# Side-chain substitutions in a minibinder against a bacterial amidase

An arginine, long and positively charged, stood beside a patch of hydrophobic side chains at the binding site on the target, a bacterial N-acetylmuramoyl-L-alanine amidase. The binder was a 73-residue miniprotein.

Target sequence: MNSPLVSHTEISPNRTTPRNHKIDTITIHCTAGHINVRALGKLFAAKARKASANYGIDDQGHIALYVEESDRSWCSSNAVNDHRAVTIEVSSDEKAPYRVTDAAFSSLIYLVADICKRNGITKLRWHNEKALVGQEDSDGELIQNMTLHKWFKNKACPGKYLEERMFEIAAKVNALL

Starting binder sequence: DEEENEYINLKEFLEELGGLNADDFTDNEIKVFMTMIFYDVYSEIYGDNISVDADIYRDEDGDLIIKVTVRRN

Predicted structure:
């Protein structure tokens, strides 16, 4: 149900229970400031924050669970996307290009691969095209099953470092599937 | 471009947010919290072409104050 790669759990009240859609999408976010997974968990646990992600990854590659995969997170500024996506916050530099550590990047690849295997996502498909969000091929499969926060709100998230590497992320995850 | 400053008592703010204790966090973690929160607040008001910075200092009474600067680009 949730990833066995998690080393810290702190469940947020900032969630919608249950999801109204099966998991078929991955949305990766940056924190825009270096933060460990325990501190981020305490922020998401505060009701007044009114935001959360399913998972967090810090600079050392530690993975935390904040919203169970059966529940929708409050992460991408778009309810339709958050109901379909597992959302992951990755610790990053506070300024452009919002770099993440190699350890965090490696943990991201393994975490996304684990999520895909458990949820029947057999291939990540990335075209870097907002217009393809939600569109299906003739077999009923999503043409694009990764999304960016910046497509739903005018923000830098997930930051240029991760955005430029979305093809690489898809390729590395797919090699593990 | 325009600049706005907010001056916030850290202890009071963290208590109101969710009973958080400032002693549990580094100064950097607090700055990250404030930047994330205030970006969300001010982007709803001014749109997304803004930047947010936070700085921490002690006032004349010894209270820890966060200066949050919001700049419109």
């Amino acid at each position: 149900m949730n990833s066995p790669l998690v080393s810290h759990t702190e469940i947020s009240p900032n969630r919608t229970t249950p999801r109204n859609h099966k998991i078929d999408t991955i949305t990766i976010h940056c924190t825009a400031g270096h933060i460990n997974v325990r501190a981020l968990g305490k922020l998401f646990a505060a009701k007044a924050r009114k935001a959360s992600a399913n998972y967090g990854i810090d600079d050392q590659g530690h993975i935390a669970l904040y919203v169970e995969e059966s529940d929708r997170s409050w992460c991408s500024s778009n309810a339709v996307n958050d109901h379909r996506a597992v959302t992951i916050e990755v610790s990053s530099d506070e300024k452009a290009p919002y770099r993440v550590t190699d350890a965090a990047f490696s943990s991201l690849i393994y975490l996304v691969a684990d999520i895909c295997k458990r949820n029947g996502i057999t291939k990540l498909r990335w075209h870097n095209e907002k217009a393809l969000v939600g569109q299906e091929d003739s077999d009923g499969e999503l043409i694009q099953n990764m999304t960016l926060h910046k497509w739903f709100k005018n923000k830098a998230c997930p930051g240029k470092y991760l955005e430029e590497r979305m093809f690489e992320i898809a390729a590395k995850v797919n090699a593990l599937l | 471009d325009e600049e706005e400053n907010e001056y916030i008592n850290l202890k009071e703010f963290l208590e109101e947010l969710g009973g958080l204790n400032a002693d549990d966090f580094t100064d950097n973690e607090i700055k990250v919290f404030m930047t994330m929160i205030f970006y969300d607040v001010y982007s709803e008001i001014y749109g997304d072409n803004i930047s947010v910075d936070a700085d921490i200092y002690r006032d004349e009474d010894g209270d820890l104050i966060i200066k949050v600067t919001v700049r419109r680009n």

Nothing here was measured: every structure and every effect on binding came from computational prediction.

In the starting model, that arginine, target Arg49, formed a salt bridge with binder Asp40. The binder's second helix lay across target Ile35, Ala39 and Leu43 and reached a target loop carrying Lys153, Asn154 and Lys155. Each candidate below carried one substitution, made on the best design so far, called the baseline.

Candidate 1. I37P replaced an isoleucine in the binder's second helix that rested against target Leu43 and Arg49. Once I37P was made, the predicted interaction was severely undermined, and the baseline stayed as it was. The binder could no longer be placed on the target with confidence. Proline lacks the backbone NH needed for helical hydrogen bonding, so it probably distorted the helix carrying most of the interface.

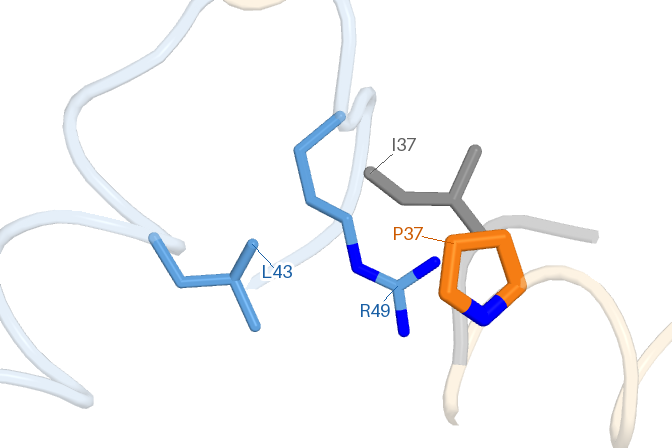
I37P beside target Leu43 and Arg49, with the old side chain in gray, the new one in orange and target residues in blue. Dashes in these pictures mark polar contacts in a single prediction; the discussion ignores those that don't recur across predictions.

Candidate 2. N49W changed a binder loop asparagine that only grazed target Asn154. Against the baseline, predicted binding was about equivalent, and the substitution was not kept. The tryptophan lay against target Asn154, Lys155 and Ala156, but binder Asp48 lost its packing and a hydrogen bond with Asn154. These losses may have offset the gains made here and elsewhere.

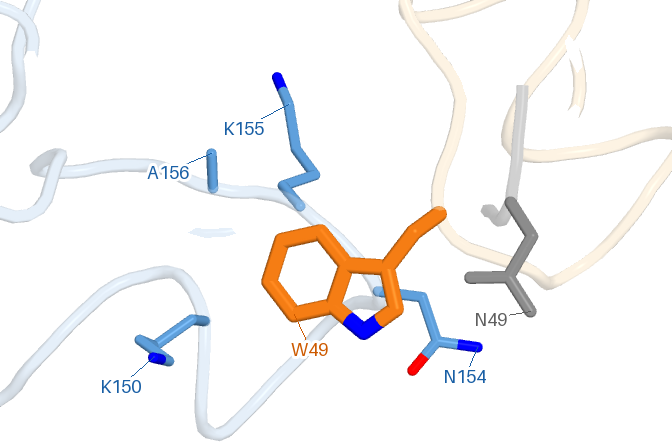
N49W with target Lys150, Asn154, Lys155 and Ala156.

Candidate 3. M36W replaced a methionine in the binder's second helix that made only glancing contact with target Thr31, Leu43 and Arg49. In the model, M36W appeared to boost binding, and this candidate became the baseline. The tryptophan hydrogen-bonded to the backbone of target Thr31 and packed against Thr31, Ile35, Leu40, Leu43 and Phe44. Its large ring probably filled hydrophobic space that methionine had left open, while the ring NH found a polar partner. Elsewhere, binder Asp24 gained a salt bridge to target Lys42, and binder Glu29 lost a hydrogen bond to target Asn36.

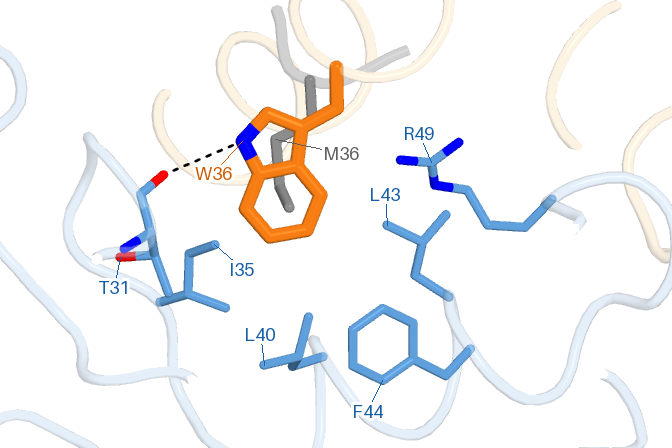
M36W with target Thr31, Ile35, Leu40, Leu43, Phe44 and Arg49.

Candidate 4. N28S altered an asparagine early in the binder's second helix. It had hydrogen-bonded to the backbone of target His34 in the starting model but had no stable contact in the current baseline. The substitution was predicted to leave the binder better able to bind, and it was carried forward. Serine restored the bond to the His34 backbone, while the salt bridge from binder Asp24 to target Lys42 disappeared. A short hydroxyl side chain may have fitted this close approach more easily than an amide.

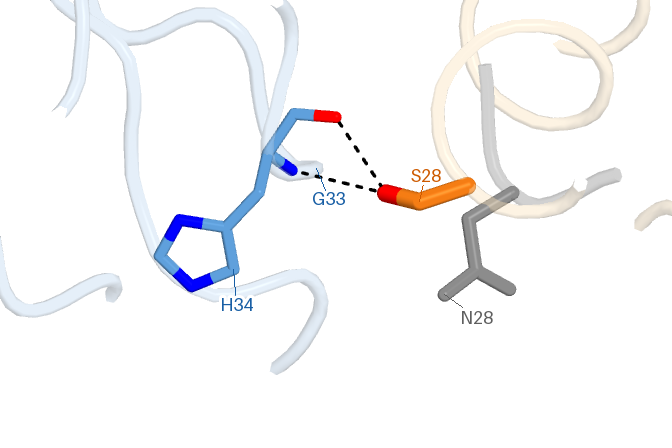
N28S with target Gly33 and His34.

Candidate 5. F25V replaced a binder loop phenylalanine that leaned on target Ala39 and Lys42. Modelled in complex with the target, the variant was seemingly a much weaker binder, and it was discarded. Valine made no lasting contact, and farther away binder Tyr39 lost its interactions with target Asn154 and Lys155. Valine was probably too short to reach the alanine methyl group and the lysine's hydrocarbon stem, which may have let the whole binder shift.

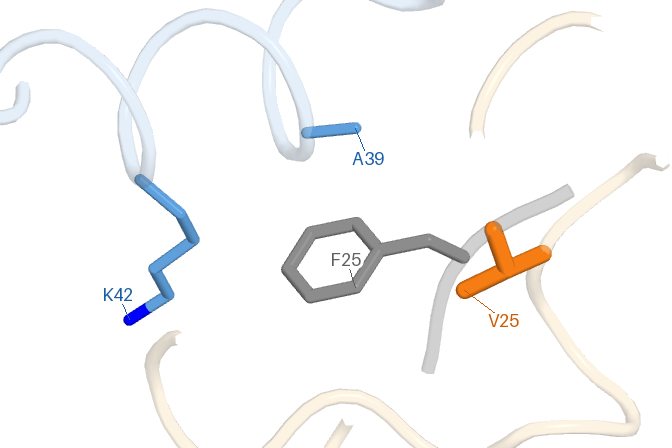
F25V with target Ala39 and Lys42.

Candidate 6. V32T exchanged a valine in the binder's second helix, which sat against target Gly33, for a similarly shaped residue bearing a hydroxyl. With V32T in place, the computed interaction remained about as strong, and the baseline was unchanged. Threonine touched target Gly33 and Ile35, suggesting that shape mattered more here than strict hydrophobicity. Binder Ser28 lost its bond to target His34 while binder Trp36 gained contact with Ile35, so either these changes balanced or that bond alone did not explain candidate 4.

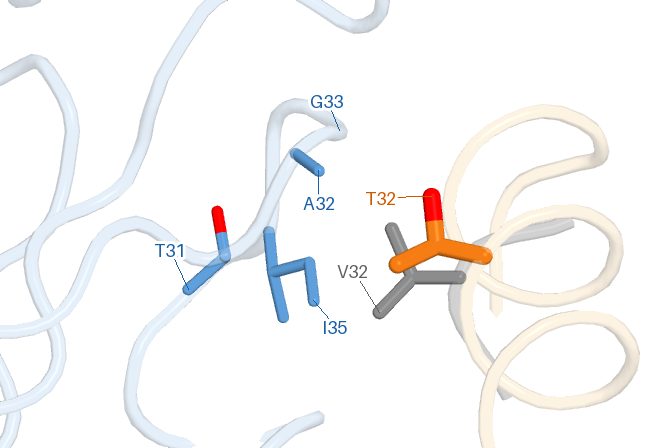
V32T with target Thr31, Ala32, Gly33 and Ile35.

Candidate 7. D48N neutralized a binder loop aspartate that packed against target Lys153 and Asn154 and hydrogen-bonded to the latter. Compared with the baseline, predicted binding was weaker, so aspartate stayed. Asparagine kept the packing but lost the hydrogen bonds, and binder Tyr39 lost contact with target Lys153. A carboxylate was probably the better acceptor for the target's backbone, and its charge may also have suited the flanking lysines.

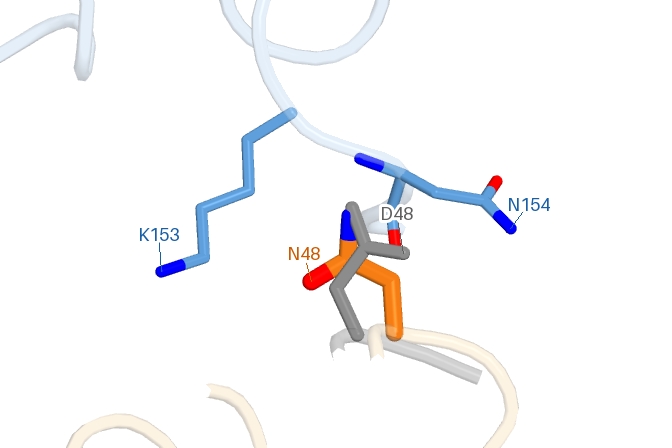
D48N with target Lys153 and Asn154.

Candidate 8. F33L replaced a phenylalanine in the binder's second helix that spanned target Ile35, Ala39 and Leu43. According to the prediction, F33L compromised binding, and it was dropped. Leucine reached only Leu43. Hydrophobic character alone was apparently not enough, since the smaller side chain could not cover the patch as the ring had.

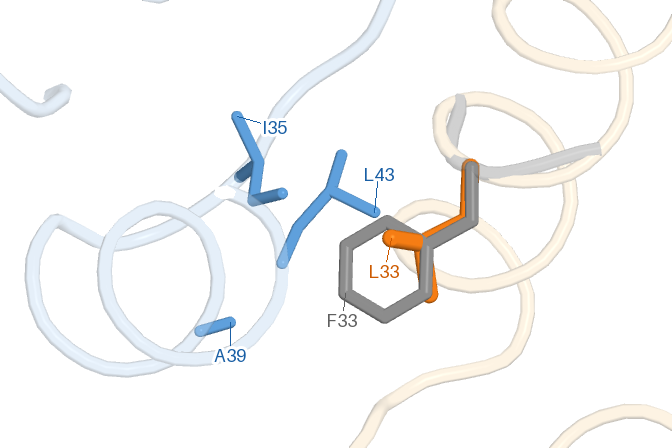
F33L with target Ile35, Ala39 and Leu43.

Candidate 9. D40E lengthened the acidic binder side chain that formed the salt bridge with target Arg49. The change was predicted to leave the binder less able to bind, and it was not adopted. Glutamate merely brushed Arg49, and neighbouring binder Tyr39 lost its hydrogen bond to the backbone of target Asn154. The charge was the same, so the extra methylene most likely put the carboxylate out of position.

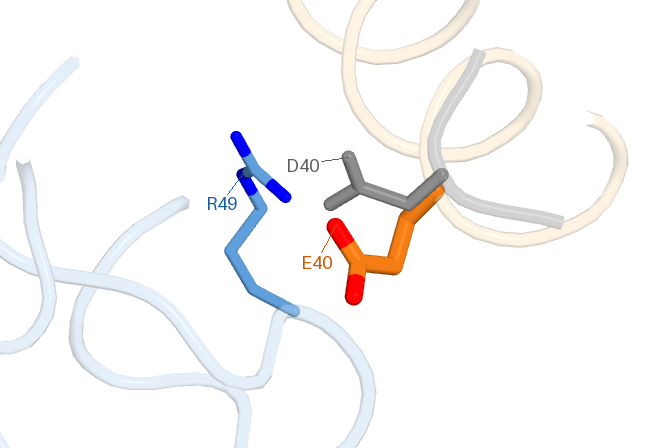
D40E with target Arg49.

Candidate 10. L17F changed a leucine in the binder's first helix that touched target Ala48. In the modelled complex, the variant seemed a stronger binder, and it became the new baseline. Phenylalanine extended across target Leu43, Ala46, Ala48 and Arg49, and binder Val32 picked up contact with target Ile35. The ring probably enlarged the buried hydrophobic surface, helped by the fact that arginine offers a nonpolar stem and a flat face as well as a charge.

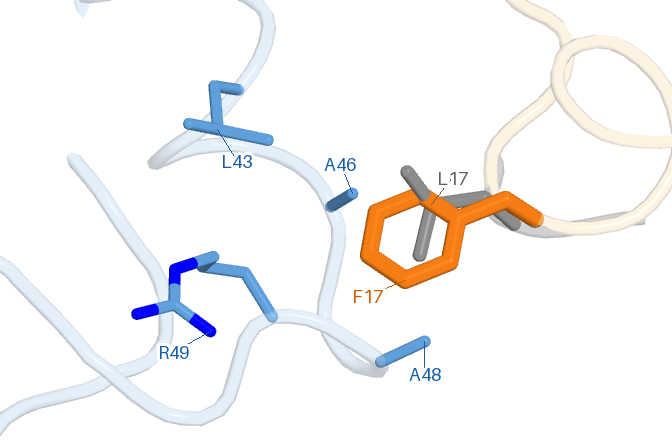
L17F with target Leu43, Ala46, Ala48 and Arg49.

Candidate 11. N49D put a negative charge on the binder loop asparagine, which by now hydrogen-bonded to target Asn154. Once N49D was made, the predicted interaction was essentially preserved, and the baseline stood. Aspartate only skimmed Asn154. As tryptophan had also made little difference here, this position and its hydrogen bond probably contributed little.

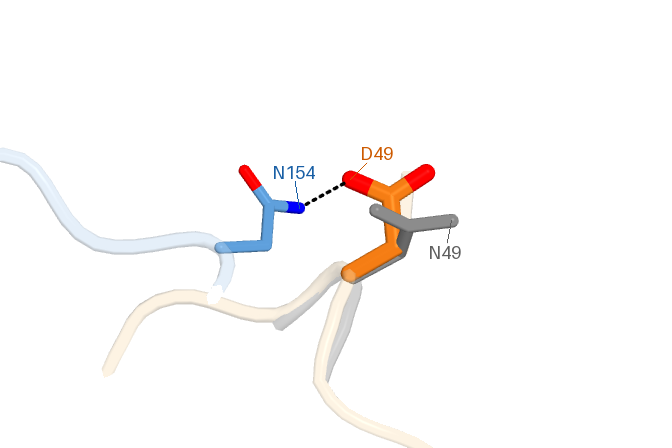
N49D with target Asn154.

Candidate 12. E2N replaced a glutamate in the binder's first strand that had no persistent contact with the target. Set against the baseline, E2N was roughly equivalent in computed binding and was left out. Asparagine did not engage the target either, which likely explained the result.

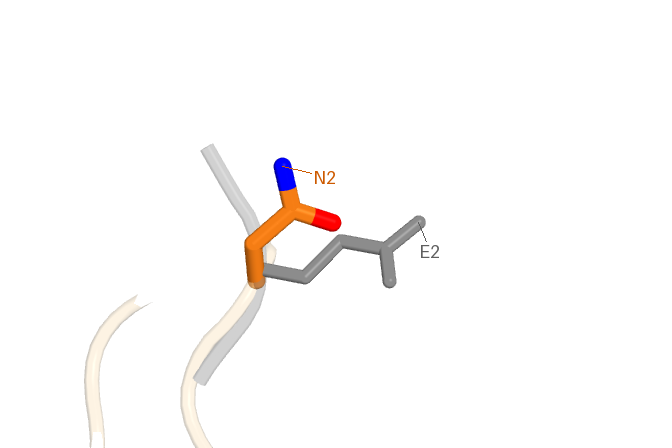
E2N, with no target residue near enough to be drawn.

Candidate 13. F25Q placed a polar side chain where the binder's phenylalanine still rested on target Ala39 and Lys42. In the model, F25Q appeared to compromise binding severely, and it was rejected. Glutamine hardly reached Ala39, and binder Phe17 lost contact with target Ala46 and Arg49. New contacts elsewhere, including a salt bridge from binder Lys31 to target Glu94, did not compensate. Together with F25V, this suggested that the position needed both bulk and a nonpolar surface.

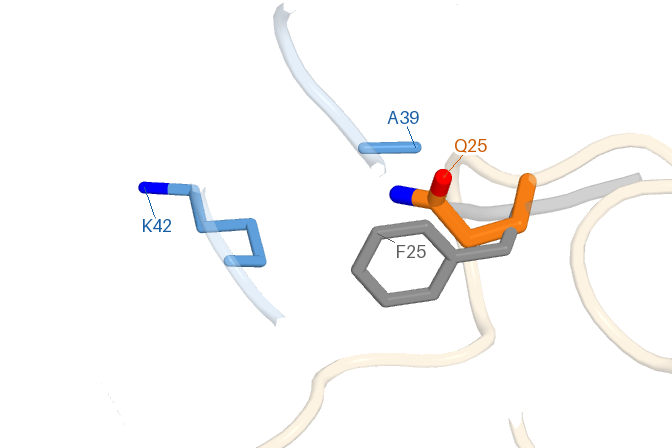
F25Q with target Ala39 and Lys42.

Candidate 14. S43E changed a serine in the binder's second helix that lay just within reach of target Lys153. The variant was predicted to be about as able to bind as the baseline, and it was not retained. Glutamate formed a salt bridge with Lys153, while binder Asn49 lost its hydrogen bond to target Asn154. The new charge pair may have only repaid the cost of shedding water and ordering two flexible side chains.

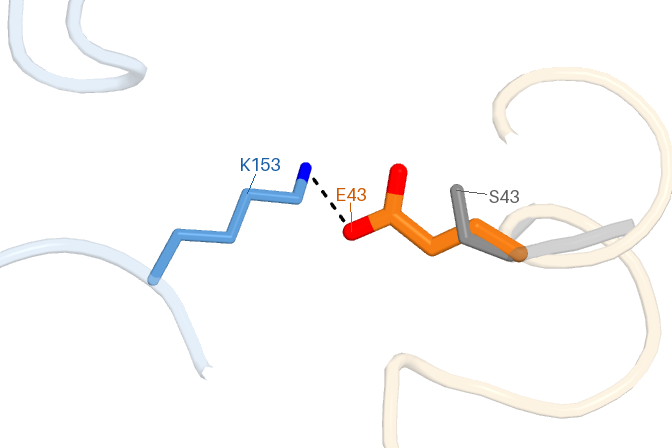
S43E with target Lys153.

Candidate 15. F38M replaced a phenylalanine in the binder's second helix that made no consistent target contact. Modelled with the target, the variant was seemingly no different as a binder, so the baseline remained. Methionine also stayed clear of the target, probably because this position faced away from the binding surface.

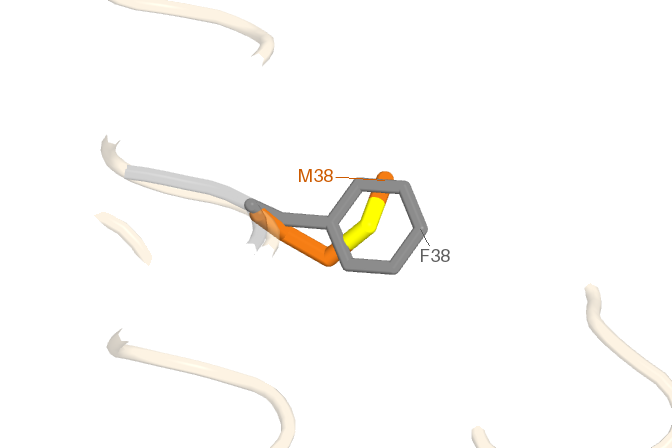
F38M, with no target residue close enough to appear.

Candidate 16. D27N removed the charge from an aspartate near the start of the binder's second helix, which had no regular partner on the target. By prediction, D27N appeared neutral, and it was not carried forward. Asparagine found no partner either, so the charge here seemed unimportant to the interface.

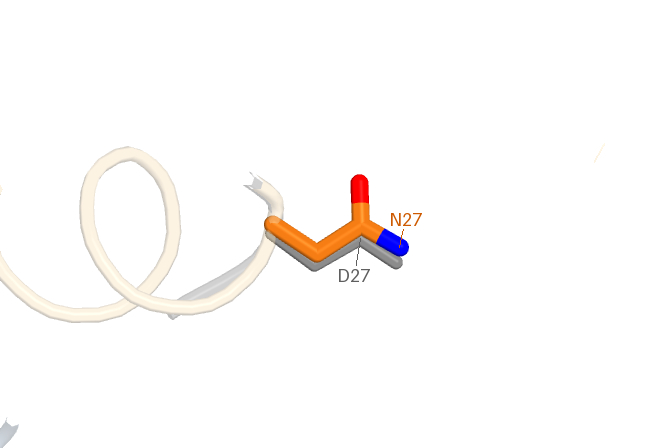
D27N, with no target residue in drawing range.

The best design overall was candidate 10, which carried L17F+N28S+M36W. Its predicted binding was far better than that of the starting design, and its interface was modelled with confidence.

Final binder sequence: DEEENEYINLKEFLEEFGGLNADDFTDSEIKVFMTWIFYDVYSEIYGDNISVDADIYRDEDGDLIIKVTVRRN

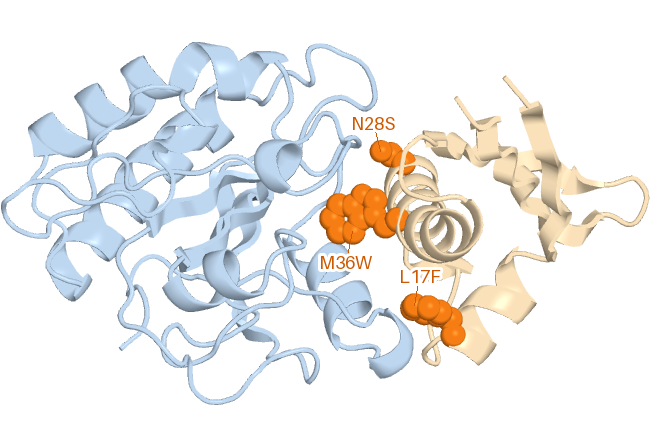
The final complex, with the target in pale blue, the binder in pale orange and the side chains of L17F+N28S+M36W as orange spheres.

Against this target, the predictions favored large aromatic side chains over the hydrophobic patch around target Leu43. Binder Trp36 reached target Leu40 and Phe44 while bonding to the Thr31 backbone, binder Phe33 covered target Ile35, Ala39 and Leu43, and binder Phe17 extended the cover to target Arg49. Binder Phe25 appeared to anchor another edge at target Ala39 and Lys42.

Around that core, the models preferred short polar side chains on the binder: Ser28 near the backbone of target His34, Asp40 against target Arg49, and Asp48 at target Asn154. Binder position 32 accepted either valine or threonine, and the substitutions tried at 2, 27, 38, 43 and 49 made little predicted difference, even when they added contacts. The predictions argued against proline within the interface helix, against smaller or polar replacements for Phe25, against trimming Phe33, and against lengthening Asp40 or neutralizing Asp48.